Designing a minibinder against phosphodiesterase subunit delta

The surface covered by this 91-residue minibinder consists mostly of β-strands, with an exposed strand edge and a hydrophobic pocket nearby. It belongs to the target, retinal rod rhodopsin-sensitive cGMP 3',5'-cyclic phosphodiesterase subunit delta. All structures and effects on binding described here are computed, with none measured.

Target sequence: MADQANRAKTILKGFKLNWMNLRDGESGKVLWQGIDDLSAPGVEHQAQVPKKILKCKSVSREINFSSTEKMEKFRLEQKVFFKGQCLEEWYFEFGFVIPNSTNTWQSLIEAAPENQMMSASVLNGNIVIETKFFDDDLLVSTSTVRLFYV

Starting binder: MYLFPKKVIDVGYNVTELGEVPEEAYERFLEKIRRYLMSKEFRELVEKYKDLPEEELKKIVKKAVNEKVKEFEEEGFRFDPLSVSYREYEN

Predicted starting complex, target first:
């Protein structure tokens, strides 16, 4: 029982996000780059994303990360809150992580039709993304980011 | 990000550098994989086998992606596909 808590701490200490991009999935043009450590727990991070991301038919999220620890099934659960109400929950699965490895994770996200999207002005400052980092069923960390659409 | 996703395709691969590799070669590789995942060829593959058990679909998709990874390797990188997962959402 205490071993799972120690394992989660060990995984987190050995994990490093090297870089992250969001691209328009159709054109491949970079829309946003994550330079700050938005994954750190204990604070509500803030991020500014371009308004035009809401018009993309698809978005490619590209994450490069390193891990000292093996993970059997690295995955993310992300909840999108609007003014505290959960609107969406997303699931992303990388899978097996080799110990002492550097990895690239490409998630291609097909978006809903544009006519179903709220406007940037309504969403600005009102969207909070909660991300839970798991190895299989083991919760490793939880982080939050508030979005501003610029 | 607020997108109401319909489909998510996750591809994970280990990156091993086998020598000096220009940044541009890495970017070209990522672009080719992204285009394949967006392609009609890939969509038809998934549609053909989507009713199989999840583990069988994963094997088929992983094999196809691995073949593309090997086809797209041009320079001193080795890209080893570690996992592929695929998820559809109903809204």
């Amino acid at each position: 029982m205490a071993d799972q808590a120690n394992r989660a701490k060990t995984i987190l200490k050995g994990f490093k996000l090297n870089w992250m991009n969001l691209r328009d999935g159709e054109s491949g043009k970079v829309l946003w780059q994550g330079i700050d450590d938005l994954s750190a727990p204990g604070v509500e991070h803030q991020a500014q994303v371009p308004k035009k991301i809401l018009k993309c038919k698809s978005v490619s999220r590209e994450i490069n990360f390193s891990s000292t620890e093996k993970m059997e099934k690295f995955r993310l659960e992300q909840k999108v809150f609007f003014k505290g109400q959960c609107l969406e929950e997303w699931y992303f699965e990388f899978g097996f992580v080799i110990p002492n490895s550097t990895n690239t994770w490409q998630s291609l996200i097909e978006a809903a039709p544009e006519n179903q999207m709220m406007s940037a002005s309504v969403l600005n400052g009102n969207i909070v993304i909660e991300t839970k980092f798991f190895d299989d069923d083991l919760l490793v960390s939880t982080s939050t980011v508030r979005l501003f659409y610029v | 990000m607020y997108l109401f996703p319909k489909k998510v395709i996750d591809v994970g691969y280990n990156v091993t550098e086998l020598g000096e590799v220009p940044e541009e070669a890495y970017e070209r590789f990522l672009e080719k994989i992204r285009r394949y995942l967006m392609s009609k060829e890939f969509r038809e593959l998934v549609e053909k086998y989507k009713d199989l058990p999840e583990e069988e679909l994963k094997k088929i998709v992983k094999k196809a992606v691995n073949e593309k990874v090997k086809e797209f390797e041009e320079e001193g990188f080795r890209f080893d596909p570690l996992s592929v997962s695929y998820r559809e959402y109903e809204n």

At the start, binder Met1, Tyr2 and Leu3 nestle among hydrophobic target side chains. The binder's first strand pairs with the target backbone from Thr104 to Glu110, while its first helix and second strand add further contacts. Each candidate is built on and compared with the current lead, the best design so far.

Problem: What does D10E, in the binder's first strand, do to the starting design?

Solution: The predicted effect is strongly positive, and this candidate becomes the current lead. Like aspartate, glutamate lies against target Phe92 and hydrogen bonds to Trp105, Ser107 and the Glu93 backbone. Its extra methylene may let the carboxylate reach the same partners with better geometry.

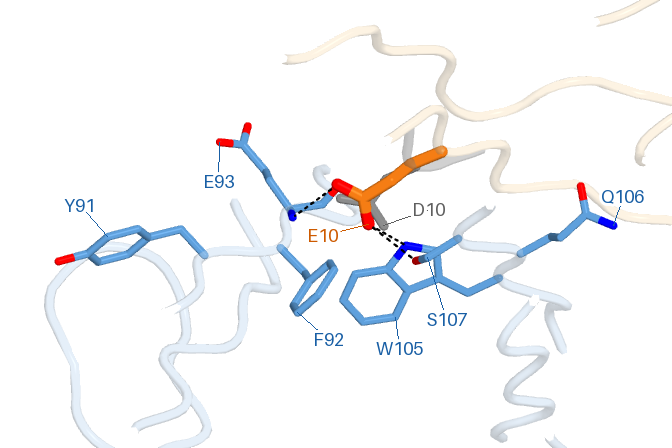
D10E, with the old side chain gray, the new one orange, and target residues including Phe92, Trp105 and Ser107 blue. In every panel, a dashed line is a polar contact in that particular model; the text goes by what most predictions agree on, which may be fewer bonds.

Problem: How does P5M, in the binder's opening loop, fare?

Solution: It ranks worse and is dropped. Proline touches target Trp90, and methionine reaches Phe92 and Ile109 as well. The wider contact may not repay the loss of proline's ring, which restricts the loop's backbone.

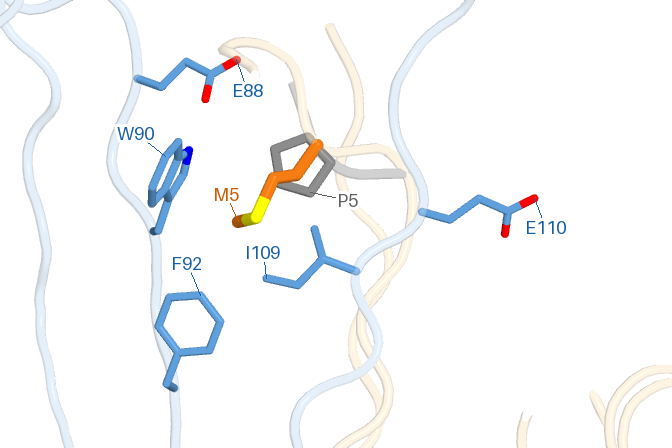
P5M beside target Trp90, Phe92 and Ile109.

Problem: What follows from M38I, in the binder's first helix?

Solution: The calculation strongly disfavors it, so methionine stays. Contacts with target Arg23 and Ser60 give way to contacts with Glu26 and Leu108. In this lead, the shorter, branched side chain seems to make a poor trade.

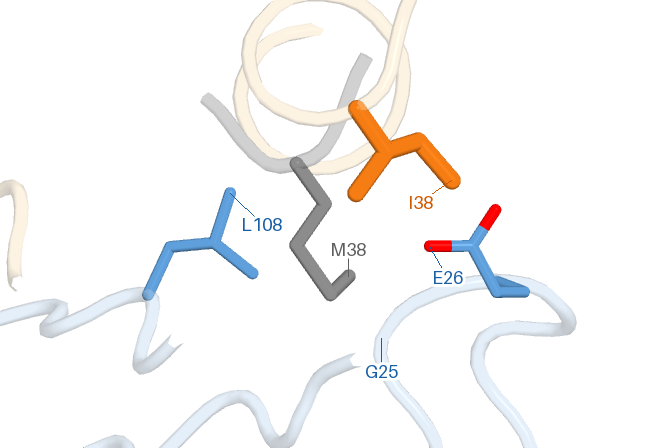
M38I near target Gly25, Glu26 and Leu108, with the old binder laid onto the new pose.

Problem: Does F4P, in the opening loop, alter the ranking?

Solution: It ranks about the same and is not adopted. Proline keeps a contact with target Glu88 and the backbone bond to Ala112, but, having no amide hydrogen, loses the backbone's hydrogen bond to Glu88. Binder Tyr2 gains a bond to that glutamate, which may compensate.

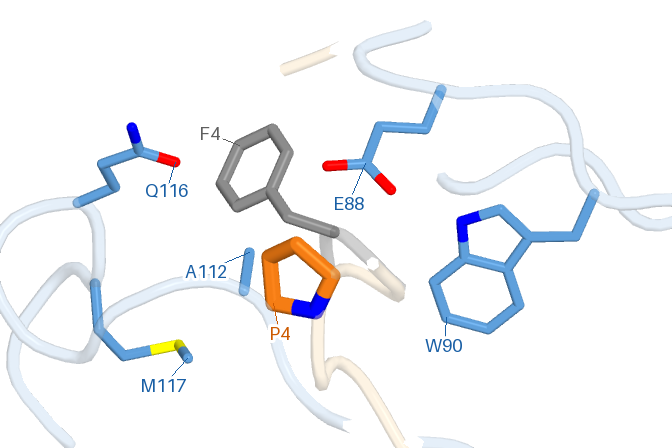
F4P beside target Glu88, Ala112 and Met117.

Problem: What happens with E10Y, in the first strand?

Solution: It is expected to reduce affinity greatly, and glutamate remains. Tyrosine still meets target Phe92 and finds the Tyr91 backbone, but gives up the hydrogen bonds to Glu93, Trp105 and Ser107. A bulky ring probably cannot serve this polar cluster as a carboxylate does.

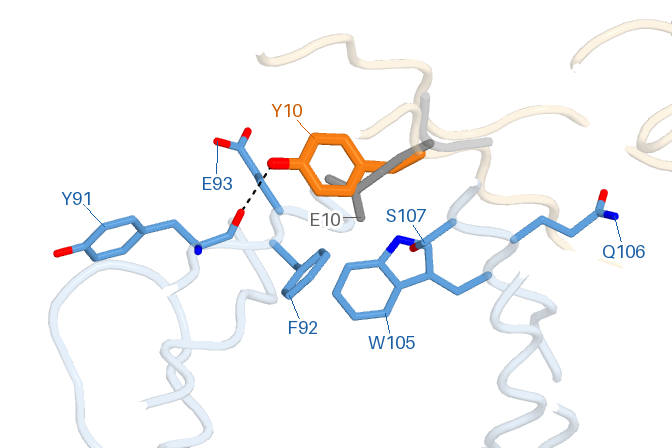
E10Y among target Tyr91, Phe92, Trp105 and Ser107.

Problem: How do N14L and E88L, in the binder's first and second strands, perform together?

Solution: The pair ranks far worse and is discarded. Binder Leu14 touches target Ser101, replacing asparagine's hydrogen bond to the Thr102 backbone. Binder position 88 has no lasting target contact in either form. The lost bond may matter, but the two changes cannot be judged separately.

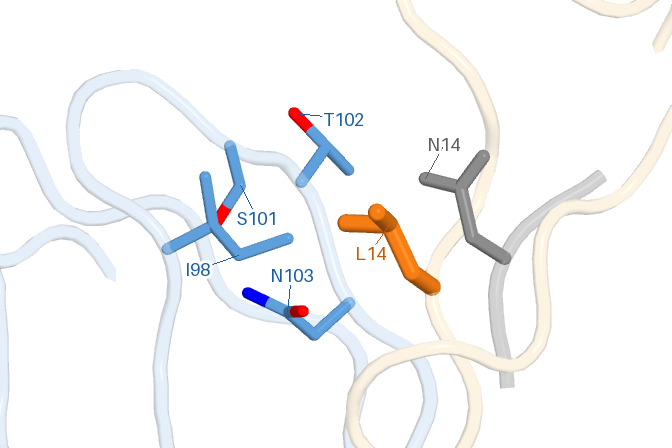
N14L near target Ser101, Thr102 and Asn103.

Problem: What is the effect of N91I, at the binder's C-terminus?

Solution: The predicted effect is strongly negative, so the current lead stands. Asparagine only grazes target Glu88, whereas isoleucine rests on Ala112. Binder Lys6 loses its own contact with that alanine, and binder Arg34 loses a salt bridge to target Glu62, so the cost may be indirect.

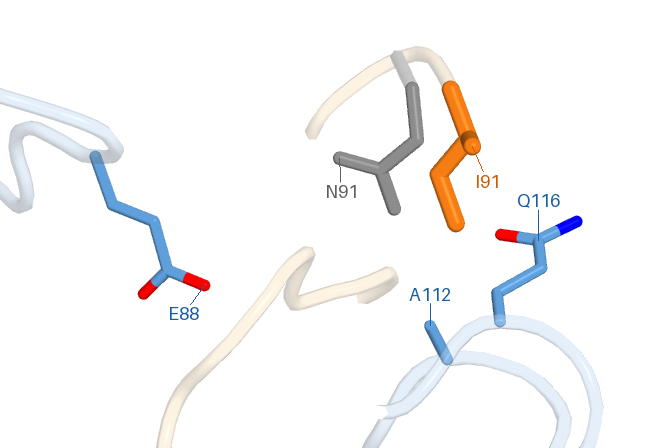
N91I near target Glu88, Ala112 and Gln116.

Problem: Where does a candidate with E10S in the first strand and L82A in the second rank?

Solution: It ranks far worse, and neither change is kept. Serine bonds to target Trp105 and Ser107 but misses the Glu93 backbone. Alanine still touches target Phe94, though it offers less hydrophobic surface than leucine. Either shortening could be responsible.

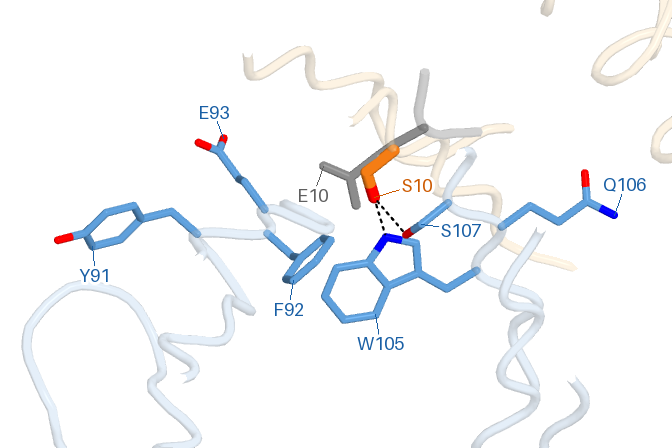
E10S with target Glu93, Trp105 and Ser107.

Problem: How does the calculation treat L30E, in the first helix?

Solution: It is favored and joins D10E in the current lead. Neither leucine nor glutamate holds a consistent target contact in this comparison, so direct contacts do not explain the gain. Elsewhere, binder Met1 picks up target Trp90, and the backbone of binder Arg34 bonds to target Gln106.

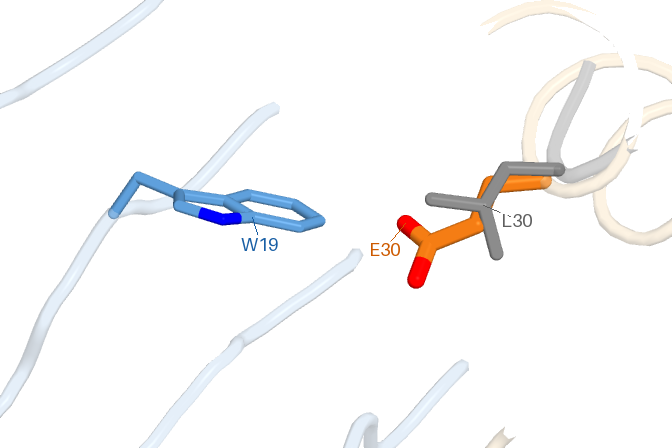
L30E with target Trp19.

Problem: What comes of I9Y, in the first strand?

Solution: The predicted effect is roughly neutral, leaving the current lead in place. Tyrosine preserves the backbone pairing with target Leu108 and adds side-chain contact with Leu108 and Glu110. More contact does not automatically improve a design.

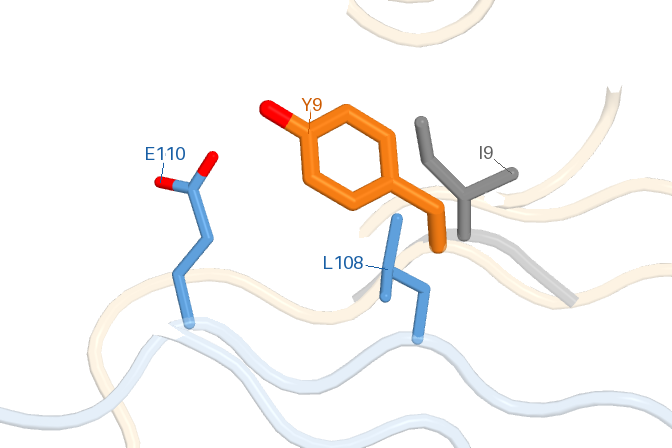
I9Y beside target Leu108 and Glu110.

Problem: What do V8W and Y13S, both in the first strand, do together?

Solution: They are strongly disfavored by the calculation and set aside. Tryptophan keeps valine's contact with target Ile109 but exchanges Phe92 for Trp90. Serine merely brushes target Thr104, where tyrosine both packs and pairs backbones. Backbone bonds to target Glu110 and Ala112 also disappear, suggesting that one or both changes loosen the strand pairing.

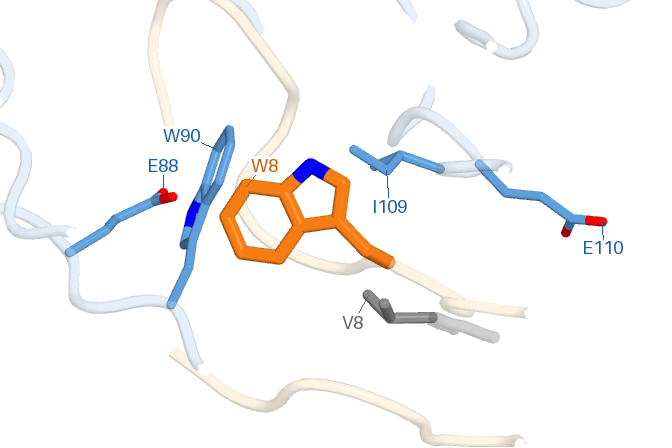
V8W near target Trp90 and Ile109, with the old binder laid onto the new pose.

Problem: What results from combining I9Y in the first strand with M38I in the first helix?

Solution: The combination is expected to enhance affinity, and both changes enter the current lead. Binder Tyr9 again adds contact with target Leu108 and Glu110. Binder position 38 leaves target Arg23, Gly28 and Ser60, keeps Gly25 and gains Leu108.

Alone, I9Y is neutral, and M38I is strongly disfavored in an earlier lead. The new side chains may cooperate around target Leu108, although L30E, absent from that earlier lead, could also affect how isoleucine fits.

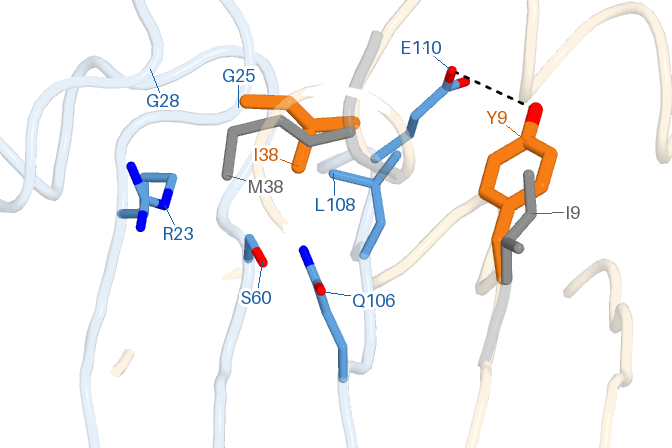
M38I and I9Y with target Gly25, Leu108 and Glu110.

Problem: How does R34Y, in the first helix, compare with the current lead?

Solution: It ranks worse, so arginine is retained. Tyrosine lies against target Trp19, Arg23 and Glu62, but the salt bridge to Glu62 and the backbone's bond to Gln106 are gone. These seem to outweigh any repulsion between the binder's arginine and target Arg23.

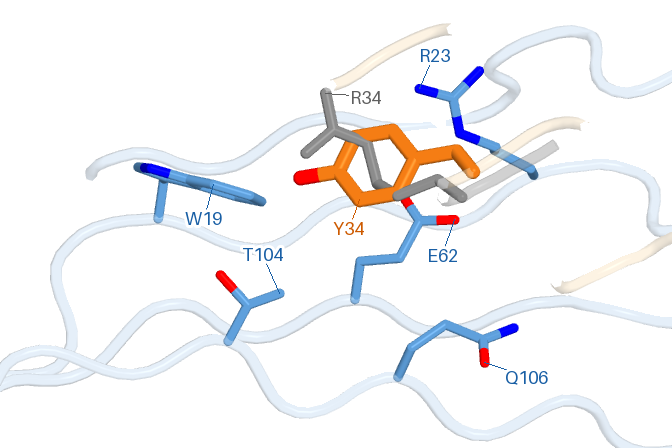
R34Y among target Trp19, Arg23, Glu62 and Gln106.

Problem: What is predicted for E10F in the first strand with L82Q in the second?

Solution: The predicted effect is negative, and the pair is left behind. Phenylalanine touches target Phe92 and Ser107 but cannot make glutamate's hydrogen bonds. Glutamine keeps leucine's contact with target Phe94 and loses Ile98. The first loss fits the other results at binder position 10, but neither change is isolated here.

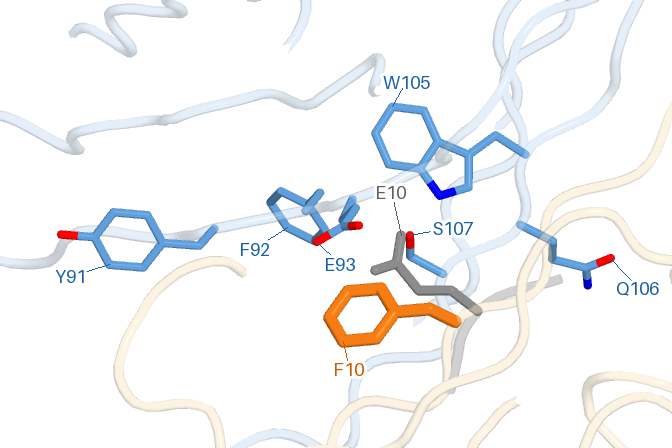
E10F beside target Phe92, Trp105 and Ser107.

Problem: What does M1I do at the binder's N-terminus?

Solution: It is expected to reduce affinity sharply and is not carried forward. Methionine contacts target Leu22, Ile53 and Trp90, whereas isoleucine meets Leu22 and Leu147. Binder Tyr2 and Leu3 also lose some hydrophobic partners. A flexible, unbranched chain probably fits this pocket better.

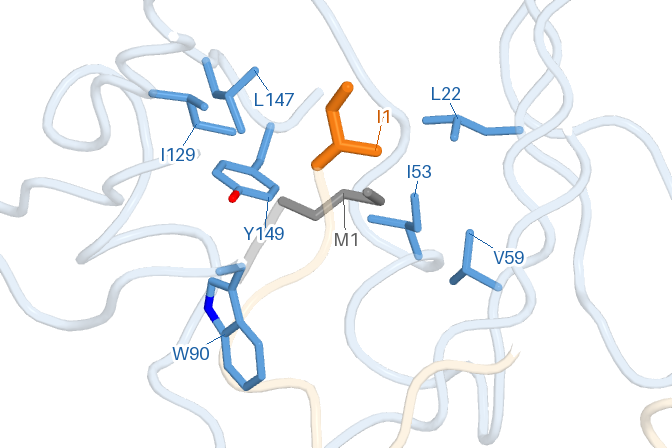
M1I among target Leu22, Ile53, Trp90 and Leu147.

The best design overall carries I9Y, D10E, L30E and M38I. It ranks far better than the start, and its interface is predicted with confidence.

Final binder: MYLFPKKVYEVGYNVTELGEVPEEAYERFEEKIRRYLISKEFRELVEKYKDLPEEELKKIVKKAVNEKVKEFEEEGFRFDPLSVSYREYEN

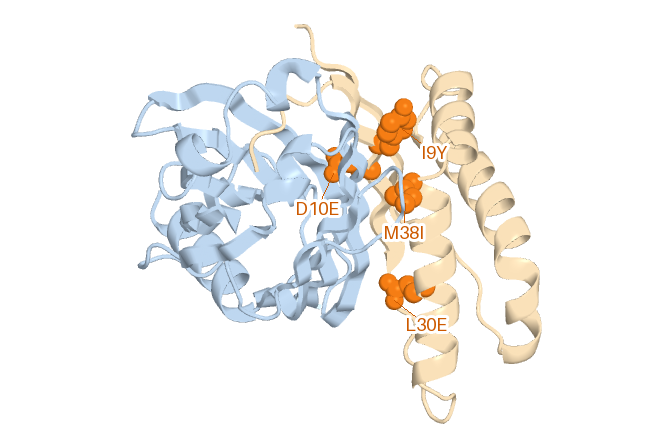
The final complex, with the target pale blue, the binder pale orange and side chains that differ from the start as orange spheres.

Against this target, the predictions favor a hydrophobic N-terminal anchor followed by a strand paired along the target's edge. In the binder, that means flexible Met1 beside Tyr2 and Leu3, rigid Pro5, and a carboxylate with glutamate's reach at position 10 for target Trp105, Ser107 and the Glu93 backbone. On the binder's helix, they favor a positive Arg34 facing target Glu62, and Glu30, which bonds to target Thr104 in the final model. Binder Ile38 is favored in the company of Tyr9 and Glu30, with positions 9 and 38 both meeting target Leu108.

Binder position 4 tolerates proline, but the predictions argue against isoleucine at either terminus and aromatic rings at positions 10 or 34. Keeping binder Val8, Tyr13, Asn14, Leu82 and Glu88 is the cautious choice, although that evidence comes only from paired changes.